A phenylalanine on one of the target's strands lies amid leucine, isoleucine and valine side chains, in a largely nonpolar site where helix meets sheet. The target is a DUF2794 domain-containing protein from Alphaproteobacteria, possibly just one domain of it, and the binder is a helical miniprotein of 74 residues. All structures and binding outcomes described here come from computation, not measurement.

Target sequence: MSLILDIYGRMVMAGEAKDYGIGMAKDEAVFAIYRRHAETPTWSIVKTPRLANAQGAYSVLGGQGQVLRRGRDLKQVLRVFDGRRFDVV

Starting binder: MANLIKKFIKAAFAVALFEYGDSEKEFEKYEKKLKKVVDKLAKKLSKKERKEVLKFFEKEGKEARKEVKKKLSQ

Predicted complex (target, then binder):
Amino acid sequence: MSLILDIYGRMVMAGEAKDYGIGMAKDEAVFAIYRRHAETPTWSIVKTPRLANAQGAYSVLGGQGQVLRRGRDLKQVLRVFDGRRFDVV
Amino acid sequence: MANLIKKFIKAAFAVALFEYGDSEKEFEKYEKKLKKVVDKLAKKLSKKERKEVLKFFEKEGKEARKEVKKKLSQ
């Protein structure tokens, strides 16, 4: 199963995510995560393939658009969510 | 229960587009695995709700495959 679906599912179960958005463009894909029914995402997971051989294709952005983590490996970038707020079993 | 499974299906196809939107082959592999999960979840539903959920899965899958083809044609 996808790493993103697993993380998003755990956020929903913990009450940290209410909704998502998907954006698709030629050079970009965005999976946006909304903590509440707000106008802006709380987090955005971004894939930019043209950056794969530079800073890395994957990034996670915070609610103000700030880069929280960037890299070449999606699994490593998604570790930004390894905080205890999702430790529900 | 049917509504929760539908929400899961929508999210799963959104994630599929994010991860595999640039490869019909990888998208198809993901969709097959997702179908097995959805079939298992749907067994807990009434016949009417199971039919509804599986029809919804087919609809969402067709739309997602269209997006993959659209992206590849750009």

That phenylalanine is the target's Phe31, and the binder's first helix lies across it. Each round mutates the template, meaning the best design so far, and is compared with it. Mutations always refer to the binder.

Round 1 makes F18N, which is predicted to bind more weakly. The binder's Phe18, in the first helix, nestles among the target's Ile4, Ala29, Val30, Phe31, Ile45, Val46 and Lys47. With asparagine, no reliable binding mode emerges. A small polar amide is probably a poor substitute for a ring in such greasy surroundings.

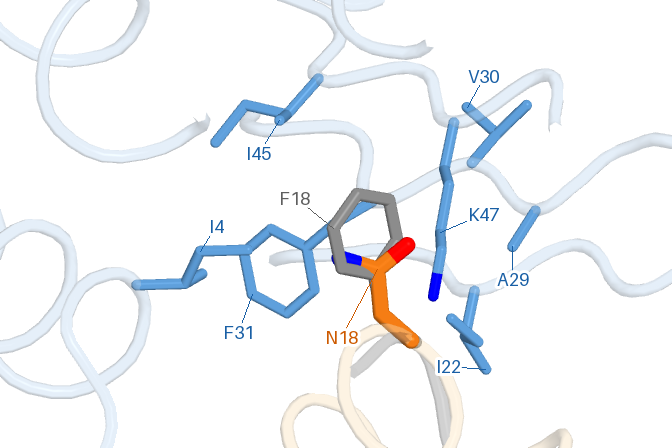
F18N laid onto the template's pose near the target's Ile4, Phe31 and Ile45, with the old side chain gray, the new one orange and target residues blue. In every panel, a dashed line is a polar contact in that particular model; the text counts only contacts that most of the models share.

In round 2, L17I underperforms in silico. The neighboring Leu17 of the binder rests against the target's Met24, whereas the isoleucine variant cannot be placed with confidence. Both side chains are equally large and nonpolar, so isoleucine's branching close to the backbone may be the difficulty.

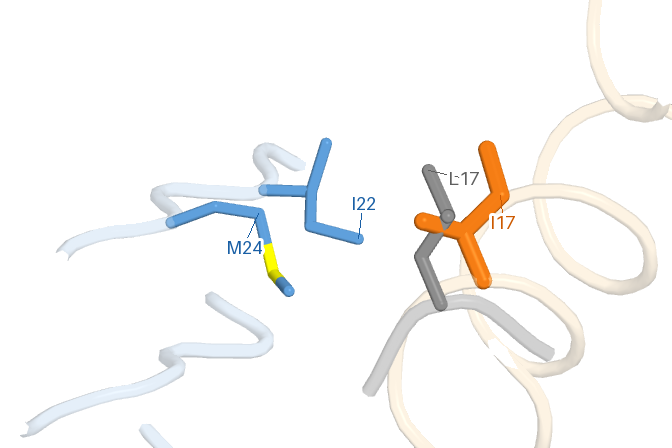
L17I beside the target's Ile22 and Met24.

F8L, in round 3, leaves predicted binding about the same. The binder's Phe8, earlier in the first helix, leans on the target's Leu5, which leucine only grazes. Meanwhile, the binder's Phe18 picks up the target's Tyr58. The ring at position 8 seems dispensable, but with no gain the template stays.

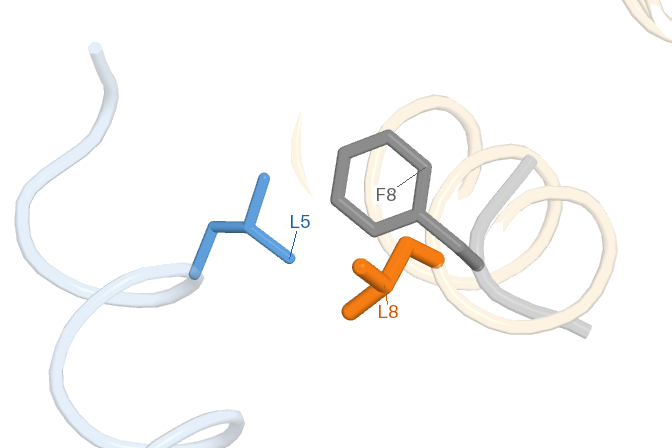
F8L beside the target's Leu5.

Round 4 tries L17E and yields a poorer predicted binder. The leucine that lay against the target's Met24 gives way to a carboxylate, and the pose becomes uncertain. Methionine offers a negative charge little compensation for leaving water, which may explain the result.

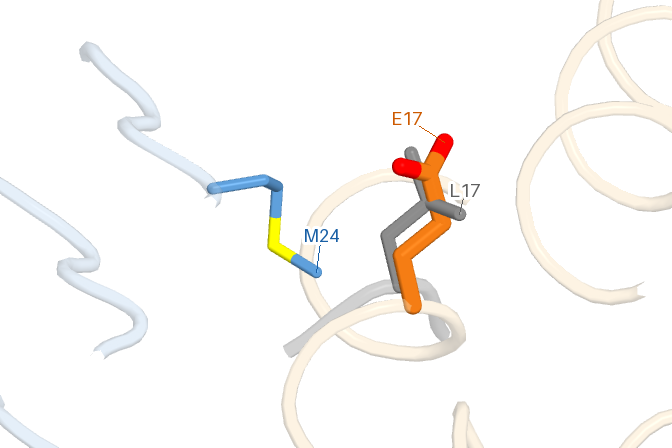
L17E beside the target's Met24.

With A11L, round 5 is predicted to bind far more tightly. The binder's Ala11, in the first helix, touches the target's Tyr8 and Tyr20 and makes a backbone hydrogen bond to the latter. Leucine keeps all this and also reaches the target's Leu5 and Phe31, apparently filling nonpolar space that a methyl group left empty.

Elsewhere, the binder's Asp22 forms a salt bridge with the target's Lys47, and its Phe18 meets the target's Tyr58. The binder's Lys10 loses a backbone hydrogen bond to the target's Tyr20, and its Ala12 leaves the target's Leu5. This variant becomes the template.

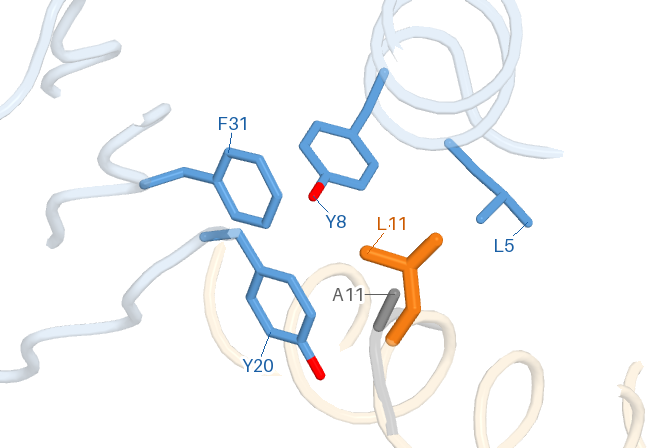
A11L among the target's Leu5, Tyr8, Tyr20 and Phe31.

Round 6 introduces K71H, with no real change in predicted binding. The binder's Lys71, in the third helix, lies against the target's Met24. Histidine preserves that contact and adds a hydrogen bond to the backbone of the target's Ala25. The extra bond brings no evident benefit, and lysine is retained.

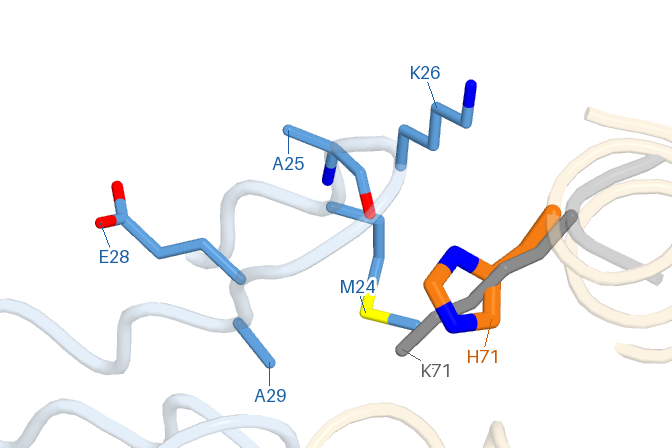
K71H near the target's Met24 and Ala25.

D22G, in round 7, is expected to be a much weaker binder. The binder's Asp22 sits in the loop after the first helix and pairs with the target's Lys47, while glycine makes no lasting contact. Losing the salt bridge is a likely cause, though glycine may also loosen the loop.

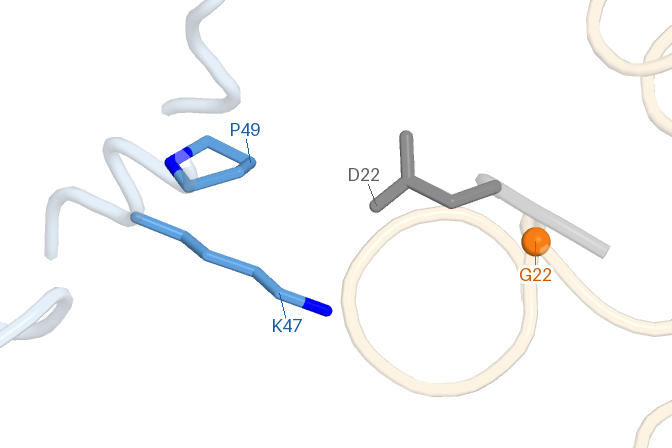
D22G near the target's Lys47 and Pro49.

In round 8, F18D is predicted to bind far worse. In this template the binder's Phe18 fills its pocket as far as the target's Tyr58 and makes a backbone hydrogen bond to the target's Lys47. Aspartate leaves no dependable pose, presumably because it both vacates the pocket and brings a charge into it.

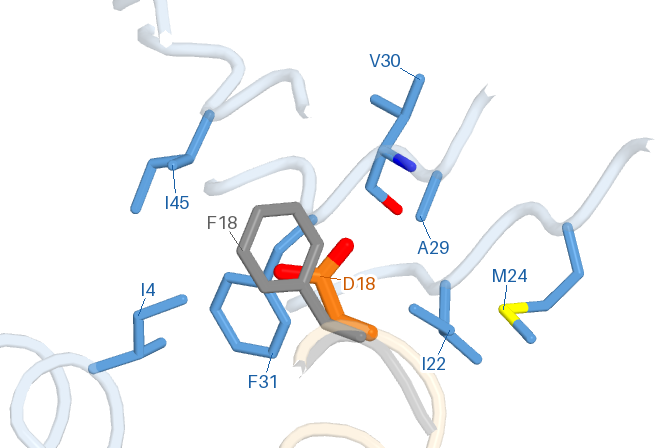
F18D laid onto the template's pose, near the target's Ile4, Ala29, Phe31 and Ile45.

Round 9 repeats F18N on the current template, and it underperforms badly in silico. Once more, removing the ring from beside the target's Phe31 and Ile45 leaves the pose unresolved. Asparagine is neutral, so charge alone is unlikely to explain the aspartate result. Lost nonpolar bulk fits both.

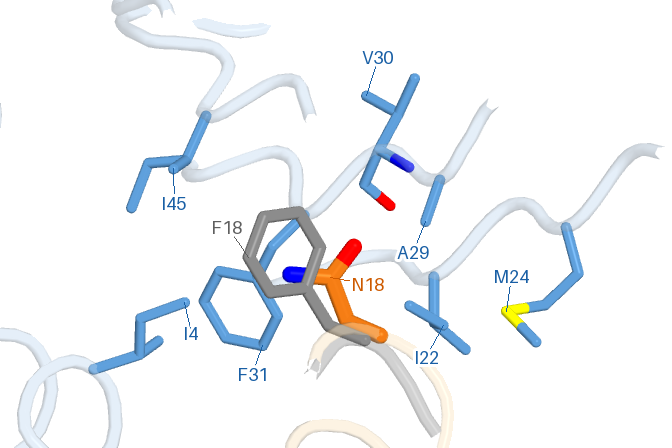
F18N laid onto the template's pose, near the target's Ile4, Val30, Phe31 and Ile45.

K71S makes round 10 a much poorer predicted binder. Serine hardly reaches the target's Met24, on which the binder's Lys71 rested. The binder's Leu17 also loses Met24, and its Phe18 loses the target's Tyr58. Since histidine is tolerated, position 71 seems to need enough size to cover the methionine more than it needs a charge.

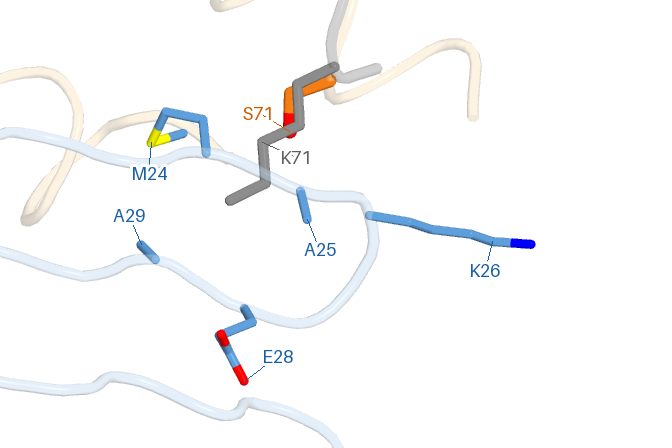
K71S near the target's Met24 and Ala25.

Round 11 combines F8Y, F18Y and E19L, and the variant outperforms the template in silico. All three lie in the first helix. The binder's new Tyr8 only brushes the target's Met1 and Leu5. Its Tyr18 keeps the pocket contacts, apart from the target's Tyr58. Its Leu19 gives up the glutamate's hydrogen bond to the target's Ser2 but keeps a backbone bond to the target's Lys47.

These contacts do not explain the gain, and no single mutation can be credited. All three enter the template.

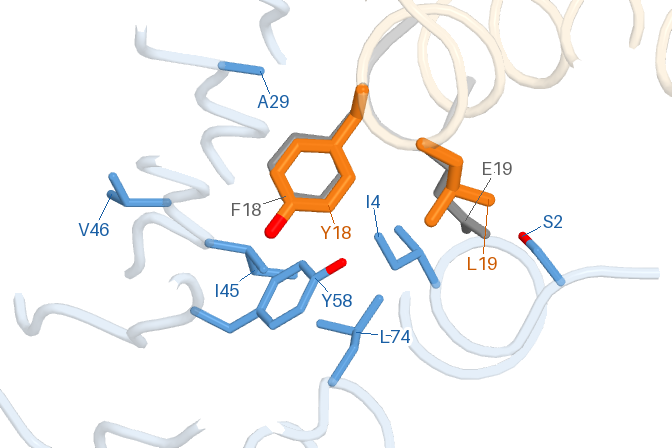
F18Y and E19L near the target's Ser2, Ile4, Ile45 and Tyr58.

Predicted binding holds steady with L17M in round 12. Methionine touches the target's Ile22 and Met24, as the binder's Leu17 now does, while the binder's Val37 slips off the target's Met1. A flexible nonpolar chain appears to suit this spot as well as leucine, which stays.

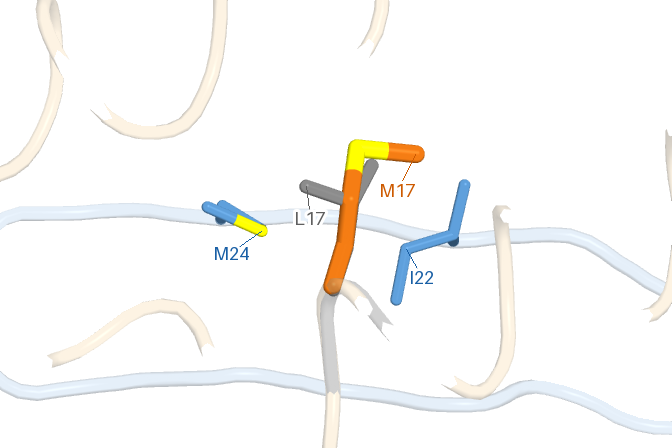
L17M beside the target's Ile22 and Met24.

E67R, in round 13, is expected to be a stronger binder. The binder's Glu67, in the third helix, has no persistent contact with the target. Arginine lies along the target's Met24 and hydrogen bonds to the backbone of the target's Ile22, although the binder's Val37 loses the target's Met1. A long chain tipped with hydrogen bond donors plausibly suits this strand, serving both its nonpolar side chain and its backbone. The mutation is carried forward.

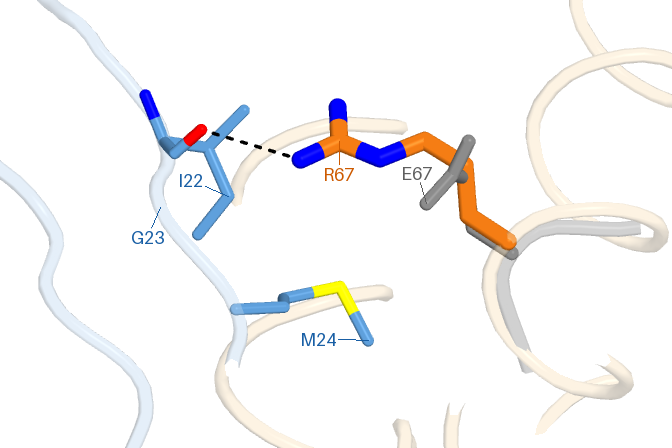
E67R along the target's Ile22, Gly23 and Met24.

Round 14 brings A16L, Y18F and F56V together, and is predicted to bind about as well as the template. In the binder's first helix, Leu16 reaches the target's Met1, which alanine did not. Its Phe18 adds the target's Tyr58 and Leu74 but drops the backbone bond to Lys47, and its Val15 loses the target's Phe31. Position 56, in the third helix, stays clear of the target. Gains and losses may cancel, and none of the mutations is kept.

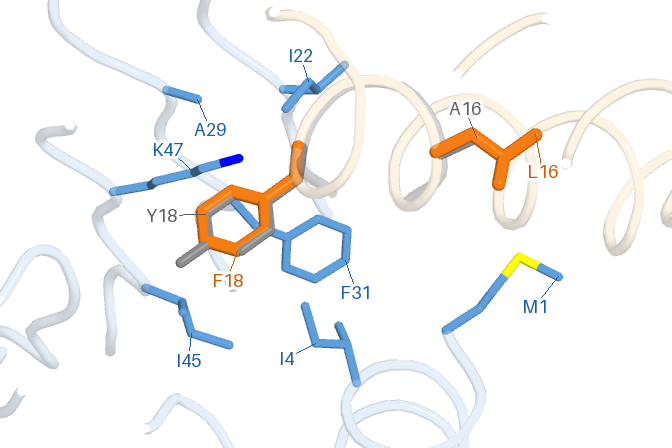
Y18F and A16L near the target's Met1, Ile4, Phe31 and Ile45.

In round 15, L54M performs on a par with the template in silico. Neither side chain at this third-helix position holds a contact with the target, so a mild nonpolar swap has little to alter. Leucine remains.

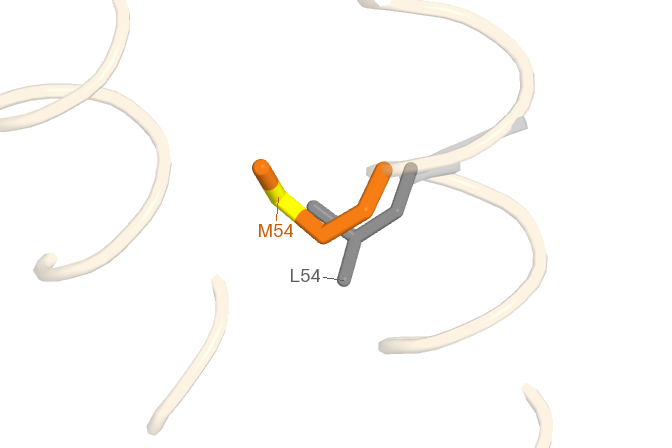
L54M, with no target residue close enough to be drawn.

Round 16 tests F56V alone, and predicted binding is essentially unchanged. Neither the binder's Phe56 nor valine engages the target, which probably explains why so large a change in size goes unnoticed. The template stands.

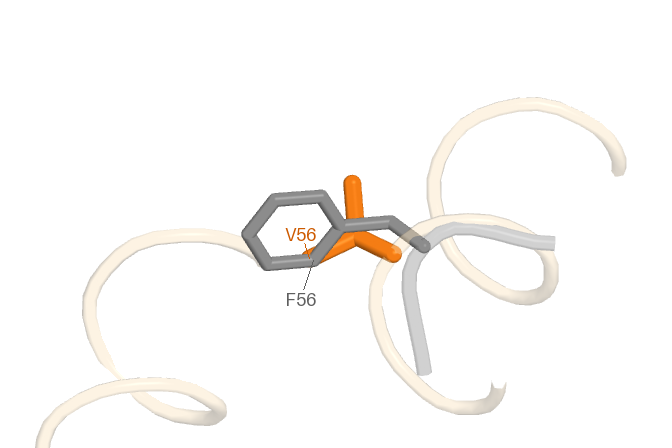
F56V, with no target residue near enough to be shown.

A14I, in round 17, is predicted to bind far more weakly. The binder's Ala14, in the first helix, fits against the target's Tyr20 and Ile22, and isoleucine leaves no convincing pose. Unlike position 11, this spot seems to have no spare room, so a bulky branched side chain may push the helix off the strand.

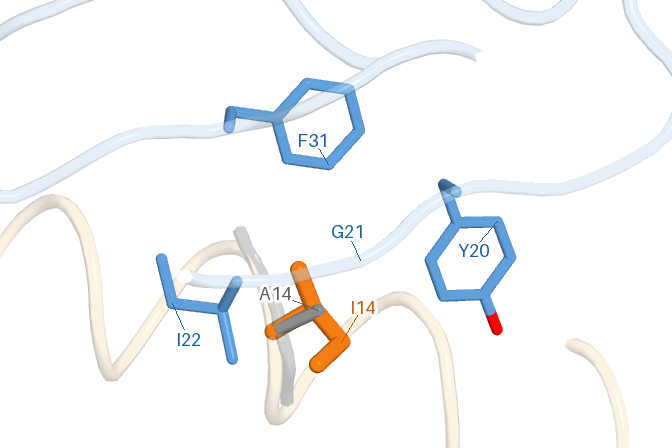
A14I near the target's Tyr20, Gly21, Ile22 and Phe31.

Round 18 makes L17Y, a far poorer predicted binder. Where the binder's Leu17 lay against the target's Ile22 and Met24, tyrosine gives no trustworthy placement. Its rigid ring may be too large for a space that accepts leucine and methionine.

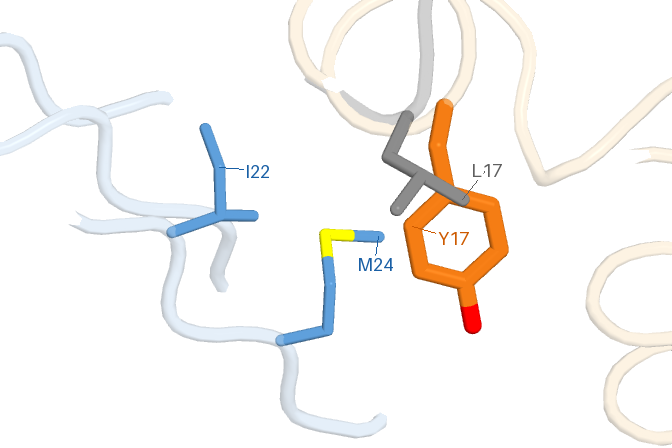
L17Y beside the target's Ile22 and Met24.

Y18F on its own, in round 19, is predicted to bind neither better nor worse. Phenylalanine keeps the tyrosine's pocket contacts and backbone bond to the target's Lys47, and adds the target's Tyr58 and Leu74. The ring appears to matter more than the hydroxyl, which hints that F18Y was not the source of the gain in round 11. Tyrosine stays.

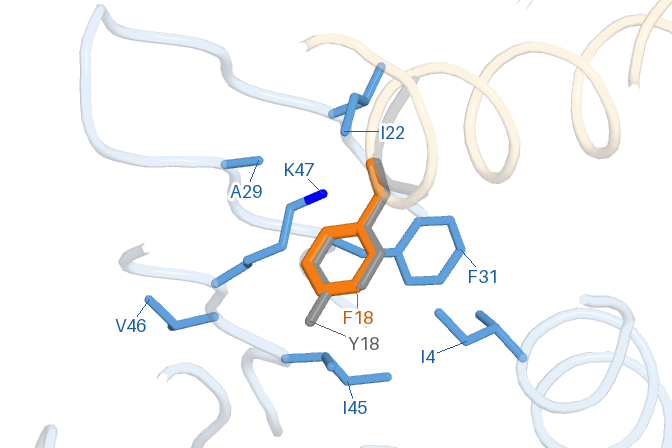
Y18F among the target's Ile4, Phe31, Ile45 and Lys47.

The best design overall is the one from round 13, carrying F8Y, A11L, F18Y, E19L and E67R. Its modelled interface is confident, and it is predicted to bind far more tightly than the starting binder.

Final binder: MANLIKKYIKLAFAVALYLYGDSEKEFEKYEKKLKKVVDKLAKKLSKKERKEVLKFFEKEGKEARKRVKKKLSQ

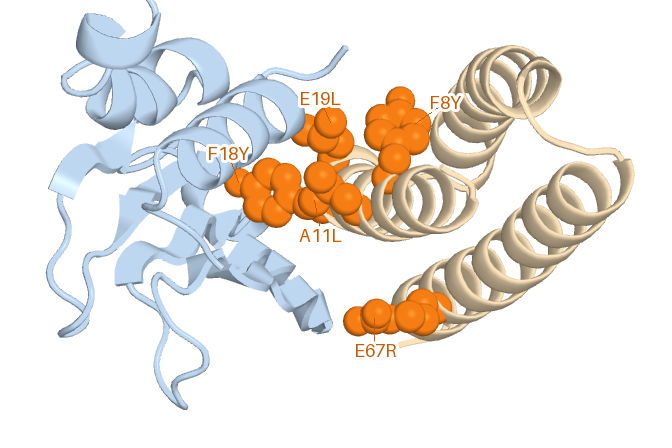
The final complex, with the target pale blue, the binder pale orange and side chains that differ from the start as orange spheres.

For this target, the predictions favor a binder helix with a nonpolar face matched to the available space. They favor an aromatic ring at position 18, either phenylalanine or tyrosine, in the pocket around the target's Phe31 and Ile45. Leucine at 11 fills the space by the target's Leu5, Tyr8 and Tyr20, with a small alanine at 14 and leucine or methionine at 17. The binder's Val15 also lies in this face, though it was never varied.

Around that core, the predictions favor aspartate at binder position 22 opposite the target's Lys47, arginine at 67 reaching the backbone of the target's Ile22, and lysine or histidine at 71 covering the target's Met24. They disfavor small polar or charged residues at 18, isoleucine at 14, isoleucine, glutamate or tyrosine at 17, glycine at 22 and serine at 71.